Biochemist: A cysteine, followed by a proline in a loop beside a helical surface, marks this site on a SirA family protein from Wenzhouxiangella marina. Our binder is a nanobody, numbered sequentially along its chain rather than by an antibody scheme.

The target is: MTNAGSLSDSKPVEPTRRLDTSGKLCPVPVVEARSMLAEMRPGEVLDVIATDPLAELDLAVMCERTGHRLLSAVTRDGVVRVRIEVGVDSRAR

The starting nanobody is: QVQLVESGGGLVQPGGSLRLSCAASGFTFSSSTMNWYRQVPGQGLEWVTSILLSGRTYYADSVKGRFTVSRDNPKSTVSLQMNSLKPEDTGVYYCMALDFSGPITAHWGQGTQVTVSS

Modelled complex:
């Protein structure tokens, strides 16, 4: 009864592209992220690196309004890494 | 024409309080995140606090528990109540709107001086 859940095969979501906005301030990280996401395919993942304290908040608002999914946001030593999945109702090619 | 006008700055002793106000016009206030930044002499801009479209608030660690941000959408104003002020809070305080109603656009005020000194 306890042994069935011990063998996880989960893997971290690997980003398809990276956007480094270190040293740039709001609104630059969110503007650049929105532009890059618009060129990506649904299901692809963008890894946004930022040092702006508003980056996570701005990206979350942008994702909510554009239909992208904010998968995770982790801050370490003043650097936030935000992972965003391109939503199925976003621009497609 | 977009305007953001800050007011309420001044000279105050350590431990004192000030209330800043930012009056906004010329853009879609209700579709904007409202922000306060400060410029400390000899340093770059420091983010202080944000209040989202929903009214949810966020604060820099250095001001948590002492500062309270609020917004009044009908009046297109955002306010910053600053309590238990410290010398390190001295700076020019700027209101900034991040407008999400079209292309993401930042609108900046001209700033109001806050000086915390004996």
């Amino acid at each position: 009864m306890t042994n069935a859940g011990s063998l996880s095969d989960s893997k971290p979501v690997e980003p398809t592209r990276r956007l480094d906005t270190s040293g740039k301030l709001c609104p630059v990280p969110v503007v650049e992220a929105r532009s890059m996401l618009a060129e990506m395919r649904p299901g692809e993942v963008l890894d946004v690196i930022a040092t702006d304290p508003l980056a996570e908040l701005d990206l979350a608002v942008m994702c909510e309004r554009t239909g992208h999914r904010l998968l995770s946001a982790v801050t370490r030593d003043g650097v936030v890494r935000v992972r965003i999945e391109v939503g199925v109702d976003s621009r497609a090619r | 024409q977009v305007q953001l006008v800050e007011s309420g700055g001044g000279l105050v002793q350590p431990g004192g309080s000030l209330r800043l106000s930012c009056a906004a016009s010329g853009f879609t206030f209700s579709s904007s995140t409202m922000n306060w930044y400060r410029q400390v002499p000899g340093q770059g801009l420091e983010w202080v606090t944000s209040i989202l479209l929903s009214g949810r608030t966020y604060y820099a660690d250095s001001v948590k528990g002492r500062f309270t941000v609020s917004r009044d959408n009908p009046k297109s104003t955002v306010s910053l109540q600053m309590n238990s002020l410290k010398p390190e809070d001295t700076g020019v305080y700027y209101c900034m709107a991040l407008d999400f109603s079209g292309p993401i656009t930042a609108h900046w005020g001209q700033g109001t001086q806050v000086t915390v000194s004996s």

Structural biologist: Every structure and outcome here is computed, not measured. Each mutant is compared with the reference, the best design so far.

Biochemist: Consider Y58F. Does it raise, lower or preserve predicted binding?

Structural biologist: Preserves it. Either ring at this CDR2 position rests against target Leu57, so the hydroxyl seems dispensable. We keep the tyrosine.

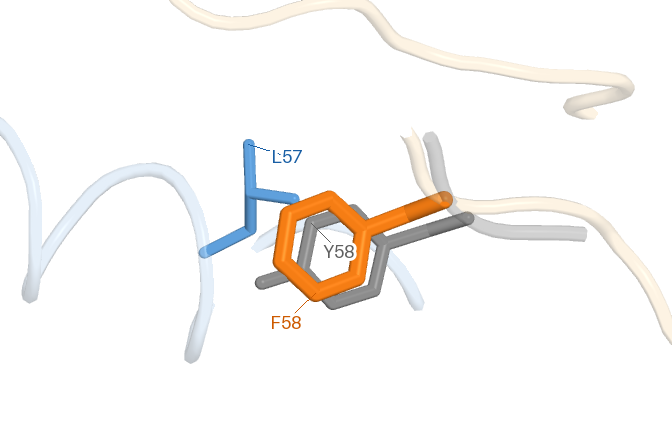
Y58F beside target Leu57, with the old side chain gray, the new one orange and target residues blue. Throughout, dashed lines are the polar contacts of just the one model drawn; a bond that most other predictions lack is treated as absent in the text.

Biochemist: Does S101W retain less predicted affinity than the reference?

Structural biologist: Yes, far less. Ser101 in CDR3 only grazes target Arg65, and with tryptophan no reliable pose emerges. The large ring may not fit.

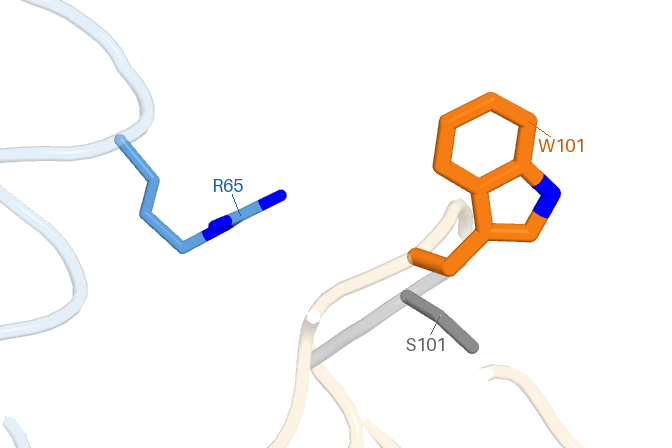
S101W near target Arg65.

Biochemist: Could L98G give a tighter modelled hold?

Structural biologist: No, a much looser one. Leu98 in CDR3 lies against target Cys26, Pro27 and Asp58, while the glycine mutant has no dependable placement. Removing the side chain probably leaves a gap and loosens the loop.

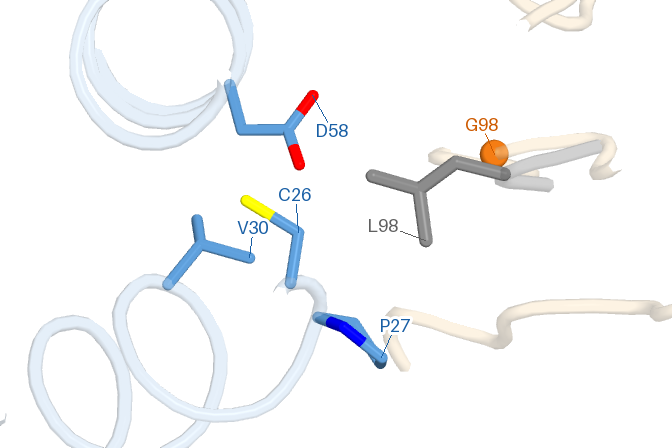
L98G with target Cys26, Pro27, Val30 and Asp58.

Biochemist: What does L98R do to predicted binding?

Structural biologist: Lowers it sharply, leaving the pose uncertain. Arginine could in principle pair with target Asp58, but leucine's compact, nonpolar shape apparently suits the space beside Cys26 and Pro27 better.

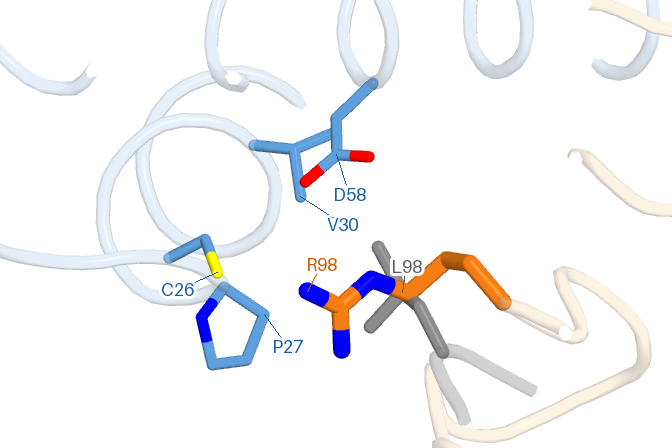
L98R with target Cys26, Pro27, Val30 and Asp58.

Biochemist: Is S50V expected to have less affinity?

Structural biologist: No, it has more. Ser50 in CDR2 hardly reaches target Leu54 and Leu57, whereas valine settles against Leu54. A nonpolar side chain plausibly suits those leucines better than a hydroxyl. This becomes the reference.

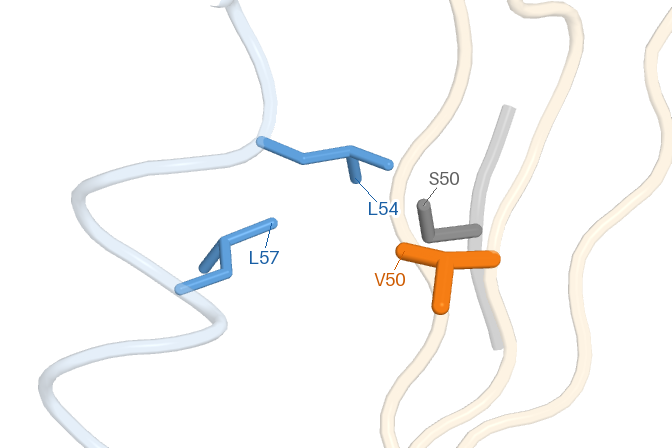
S50V beside target Leu54 and Leu57.

Biochemist: Could T33L+I104D tighten the predicted hold?

Structural biologist: No, it loosens greatly, with no convincing pose. Thr33 in CDR1 only brushes target Val61, while Ile104 in CDR3 covers target Val30, Val31 and Arg34. A charge against those valines may be costly, but either swap could be responsible.

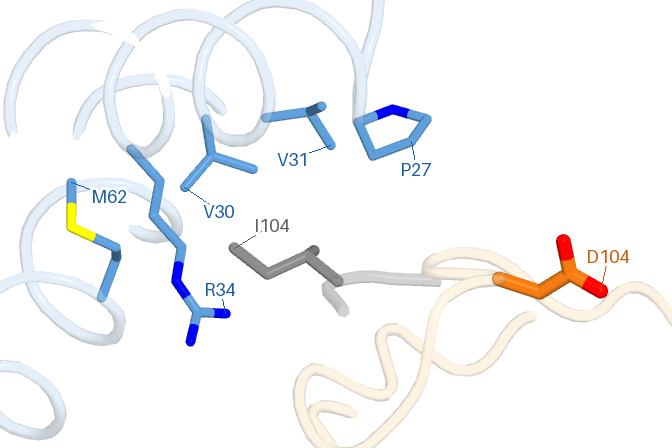
I104D, laid onto the reference pose, with target Pro27, Val30, Val31, Arg34 and Met62.

Biochemist: Consider I104V. Which way does computed binding move?

Structural biologist: Down. The shorter side chain keeps target Val30 and Val31 but loses Arg34, suggesting that isoleucine's reach matters. Elsewhere, binder Val50 leaves target Leu54, and Phe100 loses its backbone hydrogen bond to target Arg65. Binder Ser31 gains a hydrogen bond to Arg65 and Thr33 meets Val61, apparently without compensating.

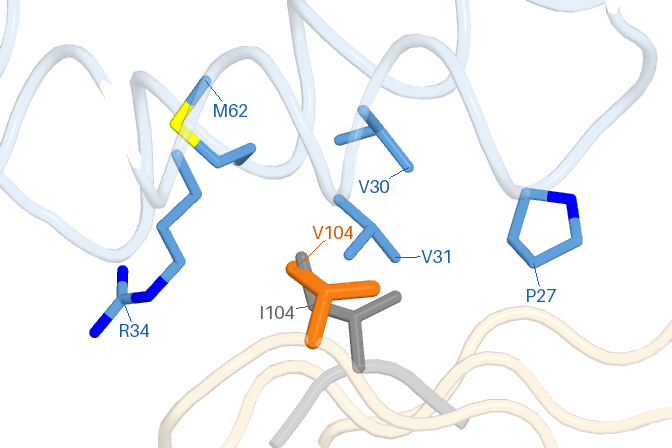
I104V with target Pro27, Val30, Val31, Arg34 and Met62.

Biochemist: Does I104R retain less predicted affinity?

Structural biologist: Yes, much less, and its placement is unreliable. Arginine would bring a positive charge to the target's nonpolar valines and its own Arg34, a likely mismatch with both.

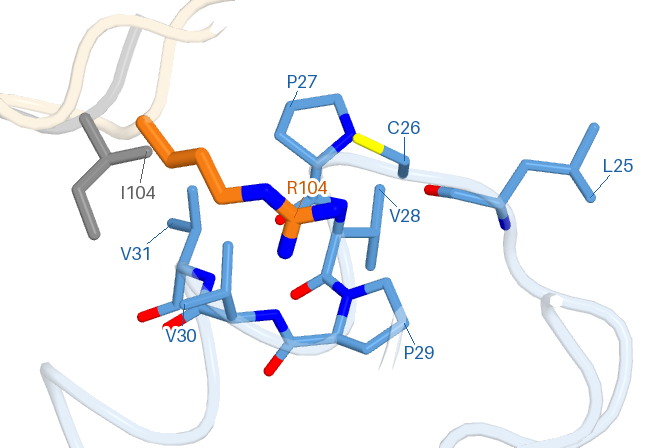
I104R, laid onto the reference pose, beside target Leu25 through Val31.

Biochemist: Could N35W+L98N give a firmer modelled grip?

Structural biologist: No, a far weaker one, without a trustworthy pose. Asn35 in CDR1 scarcely meets target Leu54, while Leu98 sits against target Pro27 and Asp58. Losing that leucine fits the earlier results, though tryptophan might also crowd the interface.

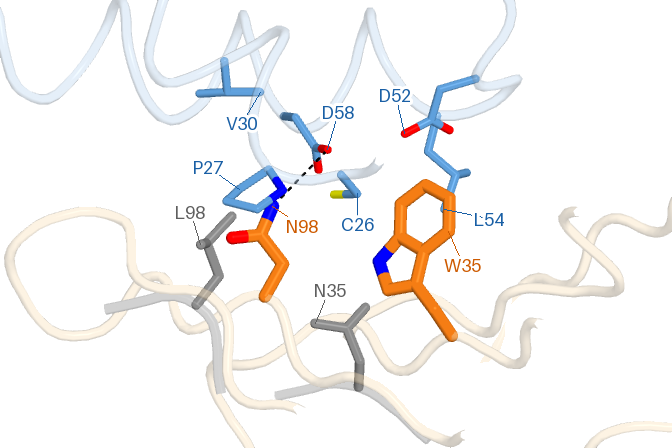
N35W+L98N with target Cys26, Pro27, Leu54, Asp58 and nearby residues.

Biochemist: Take S31R+F100W. Is binding predicted to rise, fall or hold?

Structural biologist: It falls steeply, and no clear pose remains. Phe100 in CDR3 lies across target Val61, Met62 and Arg65, hydrogen-bonding to Arg65 through its backbone. Ser31 in CDR1 just grazes that arginine. An oversized ring or repulsion between arginines could explain it; this pair cannot tell us which.

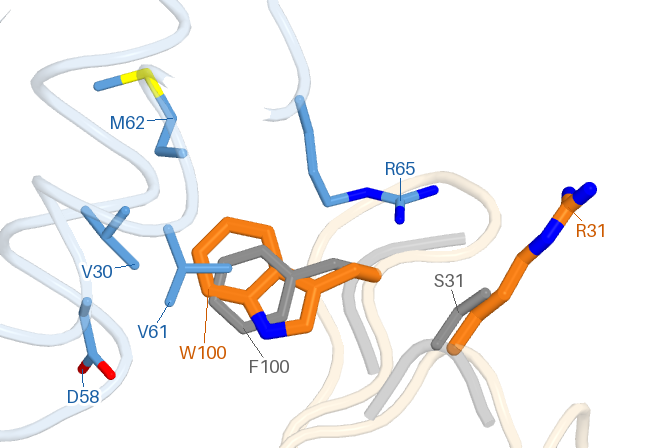
S31R+F100W with target Val30, Asp58, Val61, Met62 and Arg65.

Biochemist: Does M96H leave less computed affinity?

Structural biologist: Yes, far less. In this reference, Met96 in CDR3 only skims target Cys26, and histidine does the same, while binder Leu98 gains contact with that cysteine. The contacts don't explain the drop.

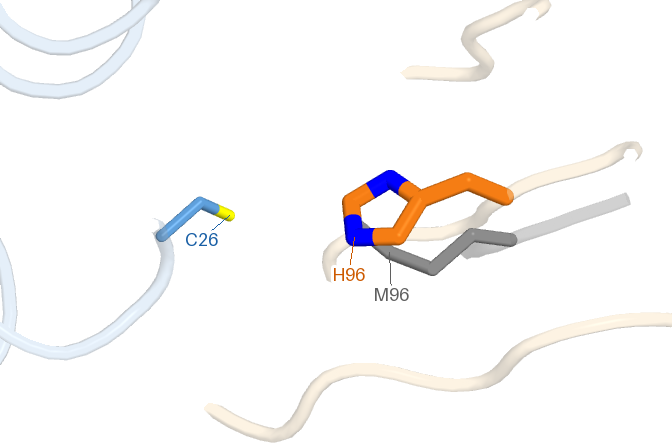
M96H beside target Cys26.

Biochemist: Might G102Y tighten the modelled hold?

Structural biologist: No, it stays similar. Gly102 in CDR3 hydrogen-bonds through its backbone to target Arg34; tyrosine leans on that arginine instead. Binder Val50 loses target Leu54, and Phe100 loses its bond to Arg65, so gains and losses may cancel. Glycine stays.

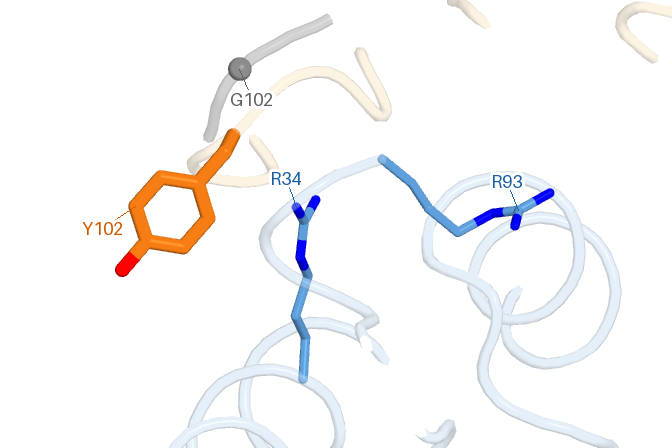
G102Y with target Arg34 and Arg93.

Biochemist: Consider N35K. What happens to predicted binding?

Structural biologist: It rises. Where asparagine hardly touches target Leu54, lysine lies against it and forms a salt bridge with target Asp58. Its hydrocarbon stem and charged tip seem to suit these neighbours respectively. Binder Val50 also gains target Leu57, and Leu52 gains Leu57 and Val61. The new reference is S50V+N35K.

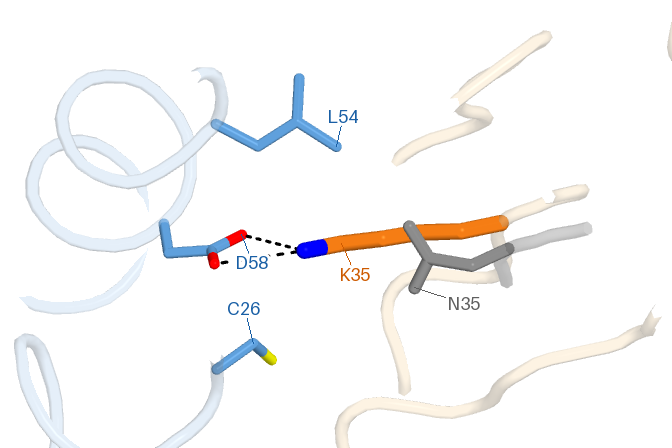
N35K with target Cys26, Leu54 and Asp58.

Biochemist: Is Y58D expected to retain less affinity?

Structural biologist: No, about the same. Aspartate barely reaches target Leu57, which the tyrosine covers, and binder Val50 and Leu52 lose that leucine too. Together with the phenylalanine result, this suggests a tolerant position. The reference is unchanged.

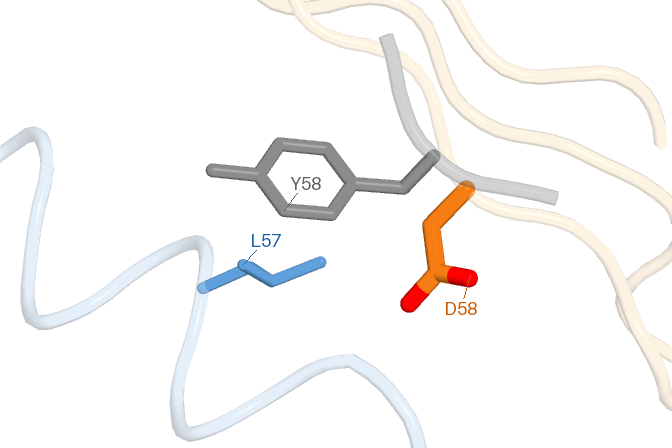
Y58D beside target Leu57.

Biochemist: Could L52Q+L53P give a tighter predicted hold?

Structural biologist: Yes, a tighter one. In CDR2, Leu52 rests on target Leu57 and Val61; glutamine keeps Val61 and hydrogen-bonds to the backbone of Leu57. Binder Leu53 touches target Arg65, whereas proline sits against Val61. Phe100 also gains target Asp58. The hydrogen bond or a stiffer loop may help, but neither swap is isolated. Both join the reference.

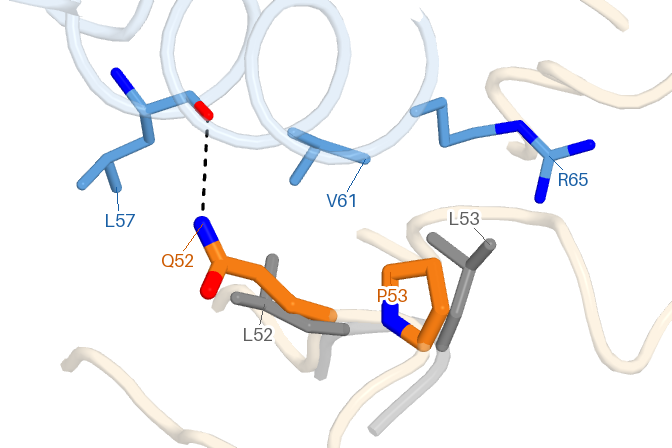
L52Q+L53P with target Leu57, Val61 and Arg65.

Biochemist: Does S101T+I104L raise, lower or preserve modelled binding?

Structural biologist: Preserves it. Threonine grazes target Arg65 as serine does, and leucine covers target Val30, Val31 and Arg34 like isoleucine. These conservative swaps seem tolerated together, although binder Leu98 loses target Pro27 and Phe100 its bond to Arg65. Neither is kept.

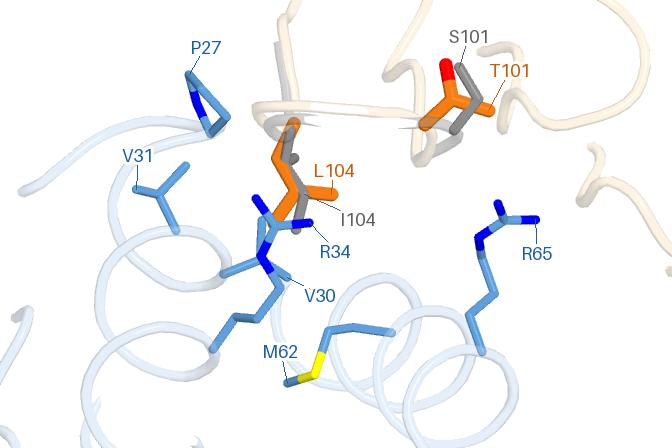
S101T+I104L with target Val30, Val31, Arg34, Arg65 and nearby residues.

Biochemist: Does R56Y have less predicted affinity?

Structural biologist: No, much the same. Neither side chain at this CDR2 position makes lasting contact with the target, which probably explains the indifference. Binder Leu98 slips off target Pro27, and we keep the arginine.

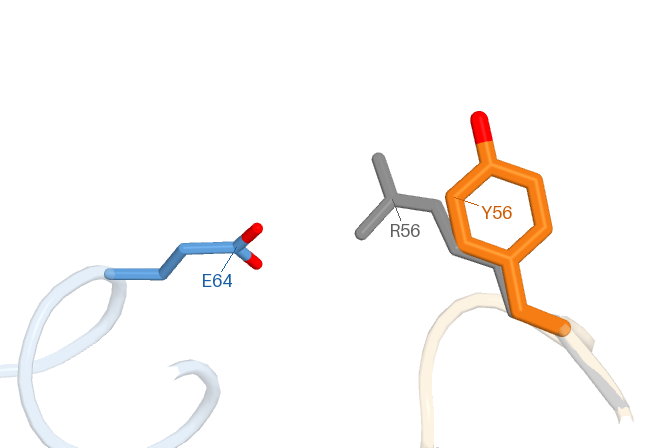
R56Y, shown with target Glu64.

Biochemist: Could R56K+M96R strengthen the computed hold?

Structural biologist: No, it stays similar. Lys56, like the arginine, finds no steady partner. Met96 rests on target Cys26 in this reference, and Arg96 keeps that contact while adding a hydrogen bond to the cysteine's backbone. Given the histidine result, a long, flexible side chain may be what fits. The reference stands.

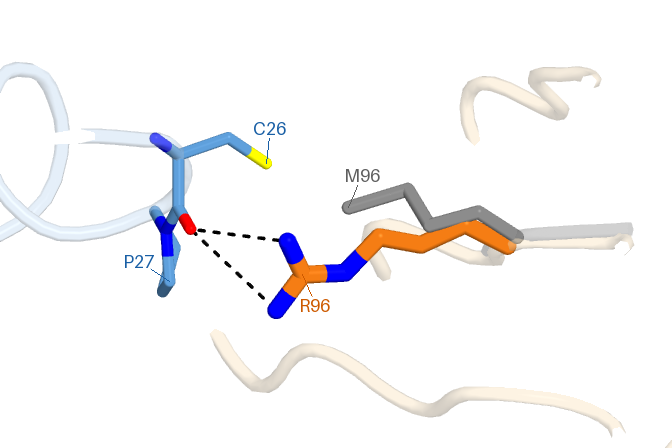
M96R beside target Cys26 and Pro27.

Biochemist: Consider L98W+I104F. How does predicted binding respond?

Structural biologist: It drops sharply. Trp98 keeps target Pro27 and Asp58 but trades Cys26 for Val30. Phe104 keeps target Val30 and Arg34 but trades Val31 for Met62. Meanwhile binder Gln52 loses its hydrogen bond, and both it and binder Pro53 leave target Val61. Bulkier rings in CDR3 may lever CDR2 away, though I can't apportion that between them.

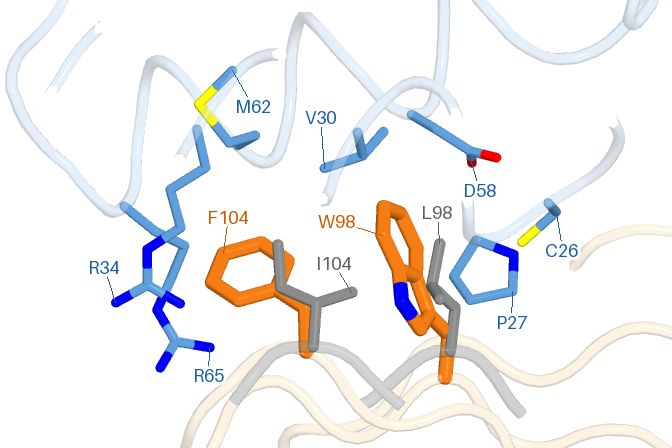
L98W+I104F with target Cys26, Pro27, Val30, Arg34, Asp58, Met62 and Arg65.

Biochemist: Which design comes out best overall?

Structural biologist: N35K+S50V+L52Q+L53P. It is predicted to bind far better than the starting nanobody, with a confidently modelled interface.

Its sequence is: QVQLVESGGGLVQPGGSLRLSCAASGFTFSSSTMKWYRQVPGQGLEWVTVIQPSGRTYYADSVKGRFTVSRDNPKSTVSLQMNSLKPEDTGVYYCMALDFSGPITAHWGQGTQVTVSS

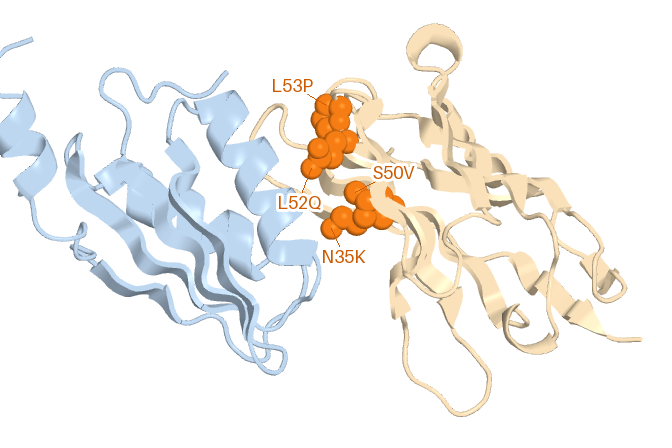
The final complex, with the target pale blue, the binder pale orange and side chains that differ from the start as orange spheres.

Biochemist: So what does this target want from a binder?

Structural biologist: The predictions favor close nonpolar packing with a few well-placed polar groups. In CDR3, that means leucine at 98 against target Cys26, Pro27 and Asp58, and isoleucine, or probably leucine, at 104 against target Val30, Val31 and Arg34. Phe100 covers target Val61, Met62 and Arg65, though it is never varied alone. Position 96 seems to suit a long, flexible side chain beside Cys26.

They also favor lysine at binder position 35 to pair with target Asp58, valine at 50 against target Leu54 and Leu57, and glutamine and proline together at 52 and 53 beside Val61. Framework Trp47 rests on target Pro53 and Leu54, and binder Ala106 on Pro27, but neither is tested. Binder positions 56, 58 and 102 tolerate the swaps tried.

The predictions argue against shortening the side chain or adding charge at 98 or 104, enlarging both to aromatics, or placing tryptophan at 101 or histidine at 96.